Researcher: The target is oligoendopeptidase F from Streptomyces, or possibly one domain of it: MTDHYDPVLAHIQPAPRELYWDQPYEAALADLRSAVAQVSAALRDTDGTRAERLTRYQQDLNRAQLQLHPDDADAQERAHALSRTVRRPLVDGAA

The starting design is an 82-residue minibinder: SSKEEEEREFKEFAEEFLEEQIEDFKNVLKKIADEKSAEKFEKEALKILEAAKKKGLPYTLSELQEDADKIFKIVLDIYRKA

In silico complex, binder last:
Amino acid sequence: MTDHYDPVLAHIQPAPRELYWDQPYEAALADLRSAVAQVSAALRDTDGTRAERLTRYQQDLNRAQLQLHPDDADAQERAHALSRTVRRPLVDGAA
Amino acid sequence: SSKEEEEREFKEFAEEFLEEQIEDFKNVLKKIADEKSAEKFEKEALKILEAAKKKGLPYTLSELQEDADKIFKIVLDIYRKA
Repeated sequence: MTDHYDPVLAHIQPAPRELYWDQPYEAALADLRSAVAQVSAALRDTDGTRAERLTRYQQDLNRAQLQLHPDDADAQERAHALSRTVRRPLVDGAA
Repeated sequence: SSKEEEEREFKEFAEEFLEEQIEDFKNVLKKIADEKSAEKFEKEALKILEAAKKKGLPYTLSELQEDADKIFKIVLDIYRKA
């Protein structure tokens, strides 16, 4: 039971950083996609006001993915900031 | 749980994840592009979801990643052309 793998956790892990060290656009995209997966995992066990907030985060993360561009470093920085903002409640156990 | 239960649980999550991504990207396109682009995206993306639903077990993580990437490439292509 406790060694049962959780397919959602496989999506939560960010890609290895060595794959993106010289590709800031791909790094930001990977960060946003990982955050989306973490939100999706949290939504499975959540209802009420918290679920509404997580759904809003998911929308923001998906919009940020579309707004990323290889030539727009500011968008890439905002994407990382958004990911950190969304992940903070999830780590604190939004308990 | 048996391997079959684990595979079924993963497939259910994958279908829900793909549905959520389609709905969210559709709504994002409505806001930052237009309703025509959002409708075009939805029609194309639903083909990917329906194909994924028809795949039998096992439905692997690699297949989910491929299907999710197809959906993302569709939304990105439509957005960049809008």

Where do they meet?

Modeller: Binder helices 1 and 3 lie against a mostly helical site. The target offers nonpolar residues such as Val8, Leu29, Val36 and Leu66, polar ones such as Ser40 and Asn62, and the charged Arg33, Arg44 and Arg63. All structures and changes in binding here are computed, with no measurement to confirm them.

Researcher: The start is our reference until a candidate outranks it. What about swapping binder phenylalanine 13 to asparagine and valine 75 to aspartate?

Modeller: That candidate ranks worse. Phe13 rested against target Val8 and Arg44, and Val75 against target Leu66. Polar replacements probably suit those surfaces poorly, but there is no reliable pose, and the swaps cannot be separated.

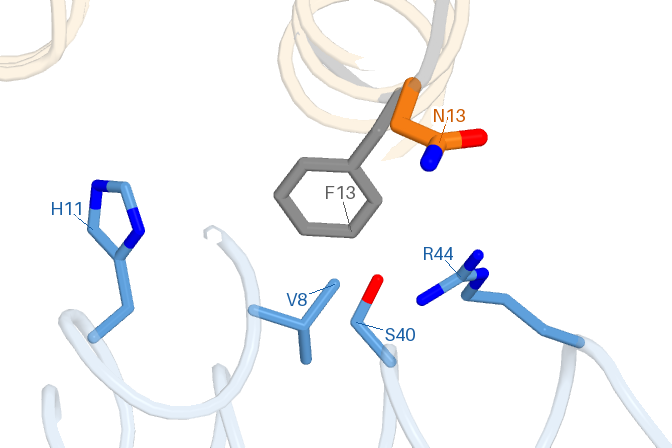
Phenylalanine 13 to asparagine, overlaid on the reference pose, with the old side chain gray, the new one orange, and target Val8, His11, Ser40 and Arg44 blue. Here and below, any dashes link polar atoms that lie close in one sampled model; the discussion ignores those that don't recur across predictions.

Researcher: And glutamate 6 to tyrosine?

Modeller: Predicted affinity is lower. Glu6, early in helix 1, hydrogen-bonded to target His4. A bulky ring may not reproduce that bond, though this candidate's placement is uncertain.

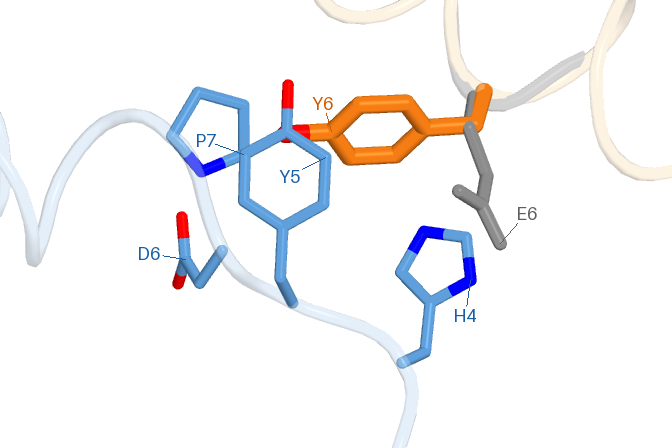
Glutamate 6 to tyrosine, overlaid on the reference pose near target His4, Tyr5, Asp6 and Pro7.

Researcher: What does glutamate 20 to glutamine do?

Modeller: It ranks better and becomes the reference. On helix 1, a hydrogen bond to target Ser40 gives way to glancing contact with Ser40 and Gln58. Binder Asp24 also stops packing against target Gln58, as does binder Phe72 against target Arg33. These contacts do not explain the gain.

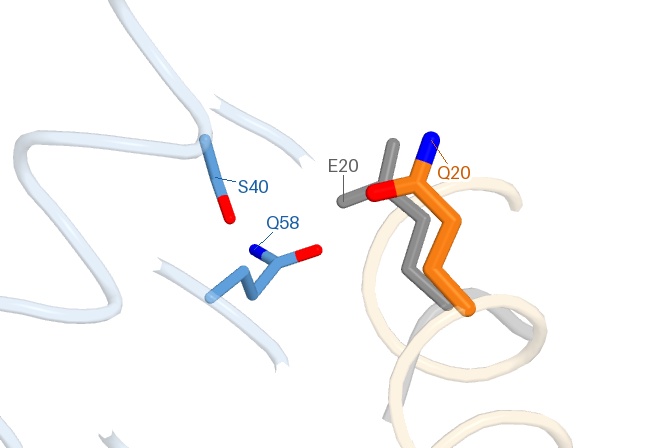
Glutamate 20 to glutamine, with target Ser40 and Gln58.

Researcher: How about phenylalanine 17 to glutamine with valine 28 to tyrosine?

Modeller: The pair ranks far worse, with no dependable pose. From helix 1, Phe17 covered target Val36 and Ser40, while Val28 met target Arg63 and Leu66. Losing the ring over Val36 could be costly, but neither swap is isolated.

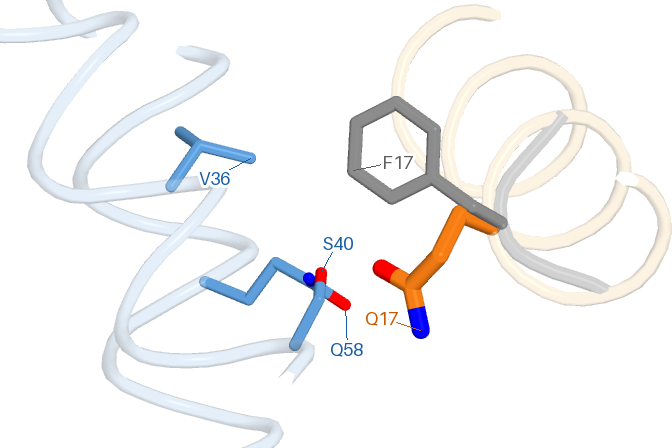
Phenylalanine 17 to glutamine, overlaid on the reference pose near target Val36, Ser40 and Gln58.

Researcher: Aspartate 24 to glutamate?

Modeller: This is predicted to weaken binding. Asp24, on helix 1, lay against target Gln59 and hydrogen-bonded to Asn62; glutamate only grazes Gln58 and Asn62. The longer chain seems to fit less well, despite added packing by binder Glu6, Phe10 and Phe13.

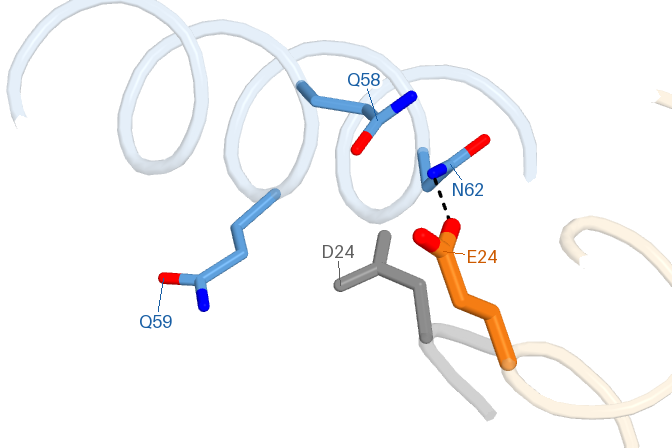
Aspartate 24 to glutamate, with target Gln58, Gln59 and Asn62.

Researcher: What about glutamine 21 to methionine plus tyrosine 79 to alanine?

Modeller: Predicted affinity is much lower, and the binder cannot be placed reliably. Gln21 on helix 1 hydrogen-bonded to target Asn62, and Tyr79 on helix 3 leaned on target Leu66. Methionine lacks the amide and alanine the reach, so either could contribute.

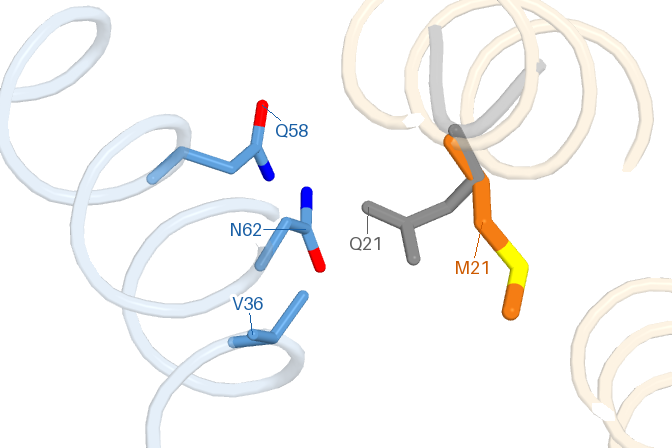
Glutamine 21 to methionine, overlaid on the reference pose near target Val36, Gln58 and Asn62.

Researcher: And lysine 31 to glutamate?

Modeller: It ranks far better. Lys31, on helix 1, held a positive charge near target Arg63, whereas glutamate forms a salt bridge with it. Binder Ile32 also settles against that arginine. Turning repulsion into attraction probably explains the gain, and the reference now carries Gln20 and Glu31.

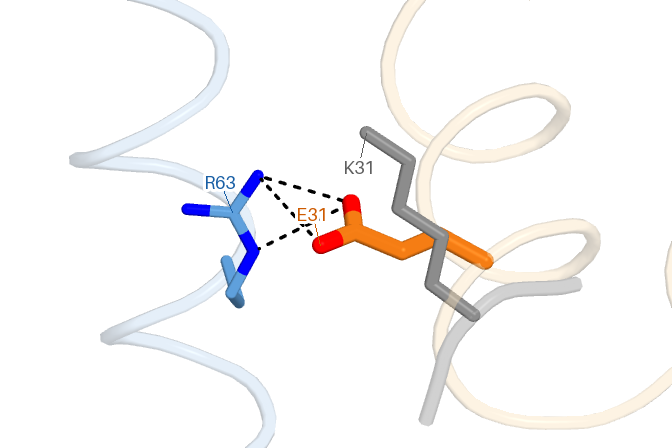
Lysine 31 to glutamate, with target Arg63.

Researcher: How do phenylalanine 10 to histidine and phenylalanine 72 to tyrosine fare?

Modeller: Together they rank worse. Position 10 has no persistent target contact in either this candidate or the reference. On helix 3, Tyr72 keeps target Leu29 and Gln65 and hydrogen-bonds to the Gln65 backbone, but loses the Arg33 packing seen in the current reference. Binder Gln20 also bonds to target Ser40, so added hydrogen bonds do not guarantee a better rank.

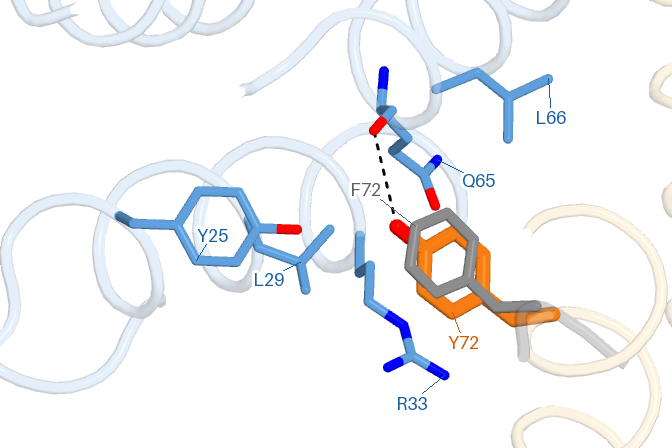
Phenylalanine 72 to tyrosine, with target Tyr25, Leu29, Arg33, Gln65 and Leu66.

Researcher: Aspartate 24 to alanine, together with tyrosine 79 to threonine?

Modeller: That is predicted to weaken binding greatly. Ala24 sits against target Gln59 and Asn62 without the hydrogen bond, and Thr79 only brushes target Leu66, which the ring covered. Both losses may matter, apparently outweighing new contacts from binder Phe17, Gln20 and Phe72.

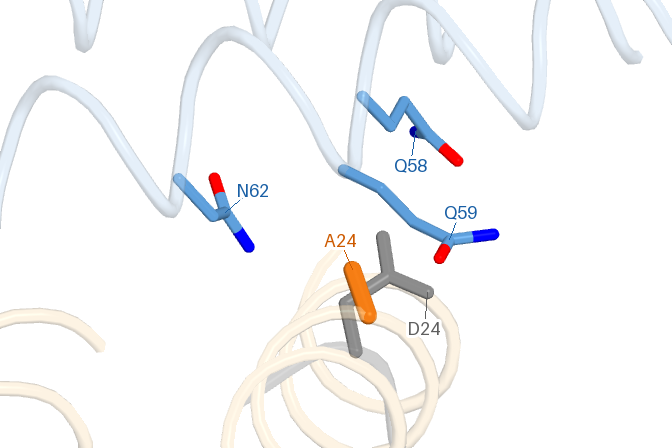
Aspartate 24 to alanine, with target Gln58, Gln59 and Asn62.

Researcher: What about tyrosine 79 to serine alone?

Modeller: Predicted affinity is lower. Serine makes no lasting target contact, and binder Ile32 leaves target Arg63. This single swap suggests that the ring's reach to target Leu66 is useful.

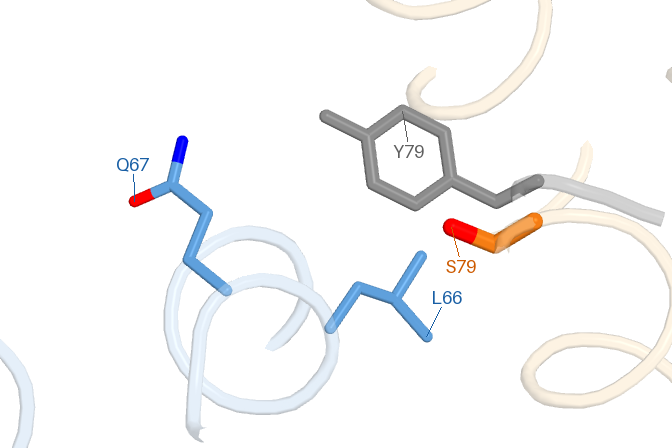
Tyrosine 79 to serine, with target Leu66 and Gln67.

Researcher: And aspartate 24 to asparagine?

Modeller: It ranks about the same, so the reference keeps Asp24. Packing on target Gln59 and the bond to Asn62 become light contacts with Thr55, Gln58, Gln59 and Asn62. Since glutamate ranks worse, size may matter more here than charge or that bond.

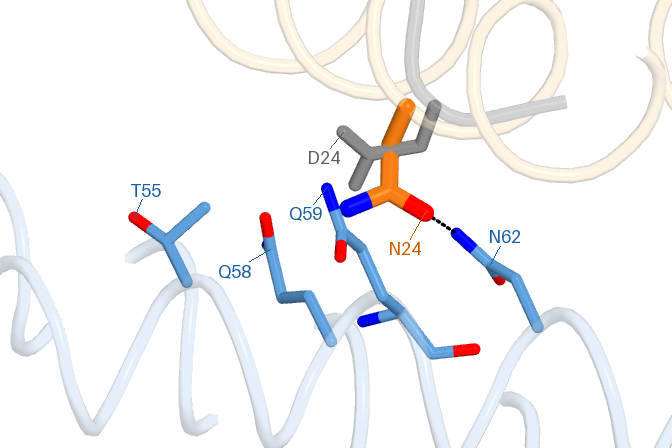
Aspartate 24 to asparagine, with target Thr55, Gln58, Gln59 and Asn62.

Researcher: Leucine 76 to lysine?

Modeller: The candidate ranks worse. Either side chain only skims target Tyr25 and Leu66 from helix 3, so the contacts offer no explanation. A charge may be unwelcome beside this nonpolar patch.

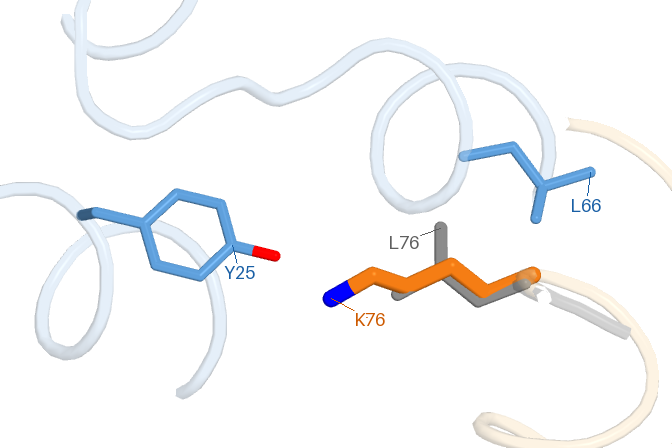
Leucine 76 to lysine, with target Tyr25 and Leu66.

Researcher: What happens with phenylalanine 10 to serine and glutamine 21 to asparagine?

Modeller: Predicted affinity is far lower. Ser10 grazes target Pro7, where Phe10 had no stable partner. Asn21 hardly reaches target Asn62, and the hydrogen bond is gone. The shortened amide is a plausible cause, though the serine may contribute.

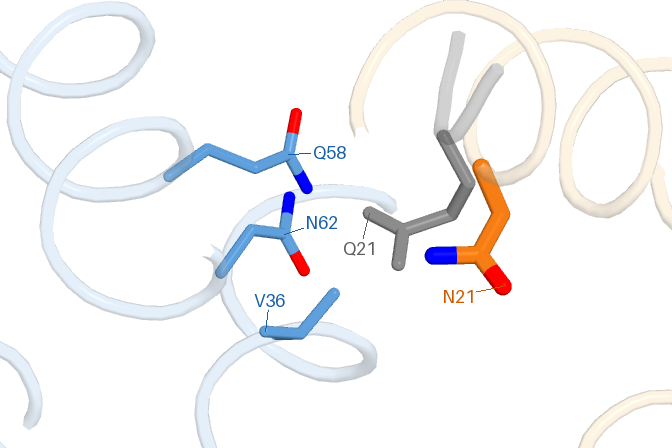
Glutamine 21 to asparagine, with target Val36, Gln58 and Asn62.

Researcher: And phenylalanine 25 to histidine?

Modeller: It ranks far worse. Phe25, on helix 1, spanned target Asn62 and Leu66. Histidine keeps only Asn62, and binder Gln21 loses its bond to that residue. The larger, nonpolar ring probably both covers Leu66 and supports the neighboring polar contact.

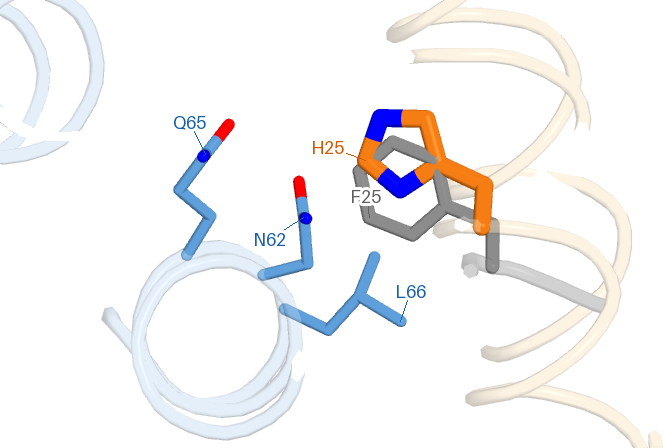
Phenylalanine 25 to histidine, with target Asn62, Gln65 and Leu66.

Researcher: How about valine 75 to tryptophan?

Modeller: The swap is predicted to weaken binding sharply, and no trustworthy pose emerges. Val75 tucked against target Leu66 from helix 3, in a space that may be too tight for tryptophan.

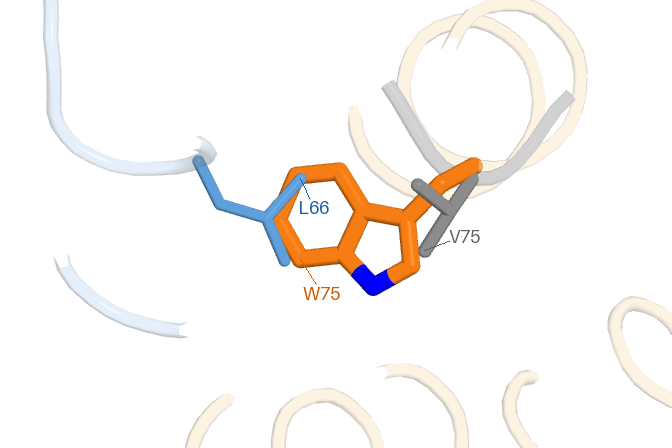
Valine 75 to tryptophan, overlaid on the reference pose near target Leu66.

Researcher: Valine 28 to aspartate?

Modeller: This ranks far worse. Val28 rested on target Arg63, and aspartate's contacts are uncertain because the pose is unreliable. Although arginine is positive, this position may need to pack along its side chain more than to pair with its charge.

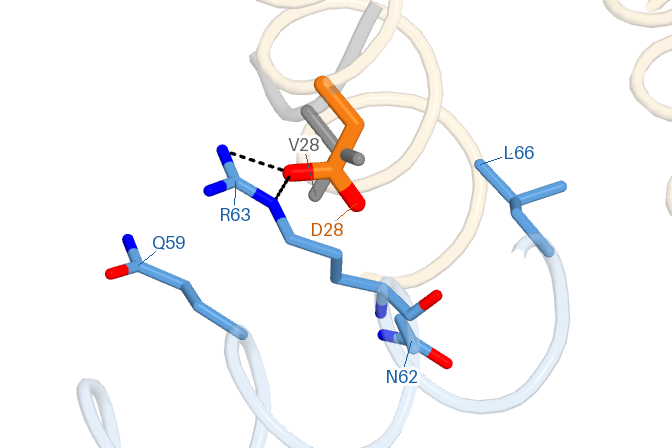
Valine 28 to aspartate, with target Gln59, Asn62, Arg63 and Leu66.

Researcher: What about valine 75 to glutamate?

Modeller: Predicted affinity is much lower, without a well-defined pose. Replacing valine's contact with target Leu66 would probably bury a charge, which also fits the earlier candidate containing Asp75.

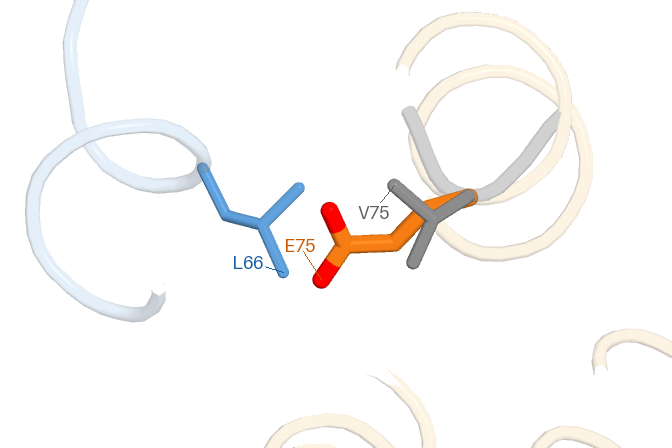
Valine 75 to glutamate, overlaid on the reference pose near target Leu66.

Researcher: And valine 28 to tyrosine with valine 75 to alanine?

Modeller: The pair is predicted to strengthen binding and is carried forward. Tyr28 keeps target Arg63, adds packing against Leu66 and hydrogen-bonds to Gln67. Ala75 retains only faint contact with Leu66, which binder Phe72 now reaches, while binder Ile32 leaves Arg63. Alanine may make room for the tyrosine, but neither swap is isolated. Tyr28's earlier poor showing could therefore reflect the loss of Phe17, crowding with Val75, or both.

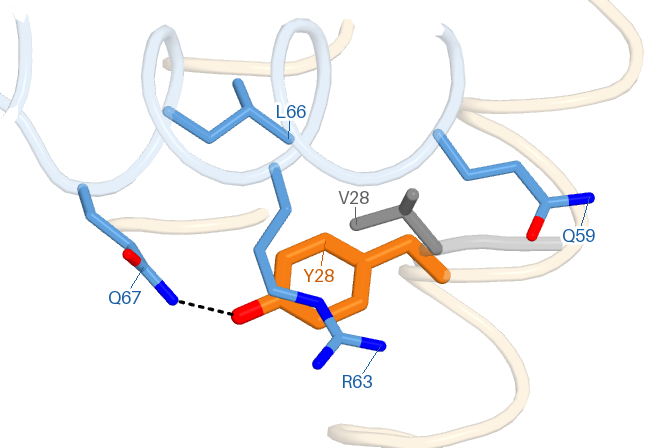
Valine 28 to tyrosine, with target Gln59, Arg63, Leu66 and Gln67.

Researcher: Which candidate ranks best overall?

Modeller: That one, which carries Gln20, Tyr28, Glu31 and Ala75 and ranks far better than the start: SSKEEEEREFKEFAEEFLEQQIEDFKNYLKEIADEKSAEKFEKEALKILEAAKKKGLPYTLSELQEDADKIFKIALDIYRKA

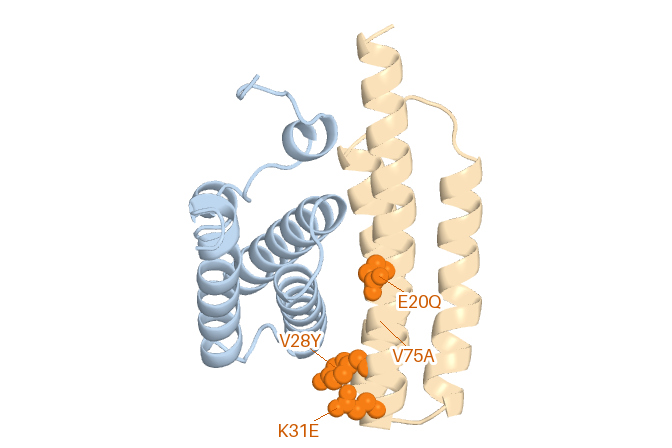
The whole final complex, with the target pale blue, the binder pale orange and side chains that differ from the start as orange spheres.

Researcher: What does this target want from a binder?

Modeller: The predictions favor a largely aromatic cover over target Leu66, supplied by binder Phe25, Tyr28, Phe72, Leu76 and Tyr79. Binder Phe13 and Phe17 extend the packing toward target Val8 and Val36, though their importance rests on paired swaps.

Around target Asn62, they favor glutamine's reach at binder position 21 and a short aspartate or asparagine at 24, with glutamine over glutamate at 20. Acidic residues suit the target's arginines when well placed: binder Glu31 with Arg63 has the clearest support, and the final model also pairs binder Glu16 with Arg44 and Asp69 with Arg33.

The predictions argue against a positive charge facing Arg63, tyrosine at binder position 6, glutamate at 24, histidine at 25, aspartate at 28, lysine at 76 and a small residue at 79. At 75, they favor a small, nonpolar side chain over a bulky or acidic one.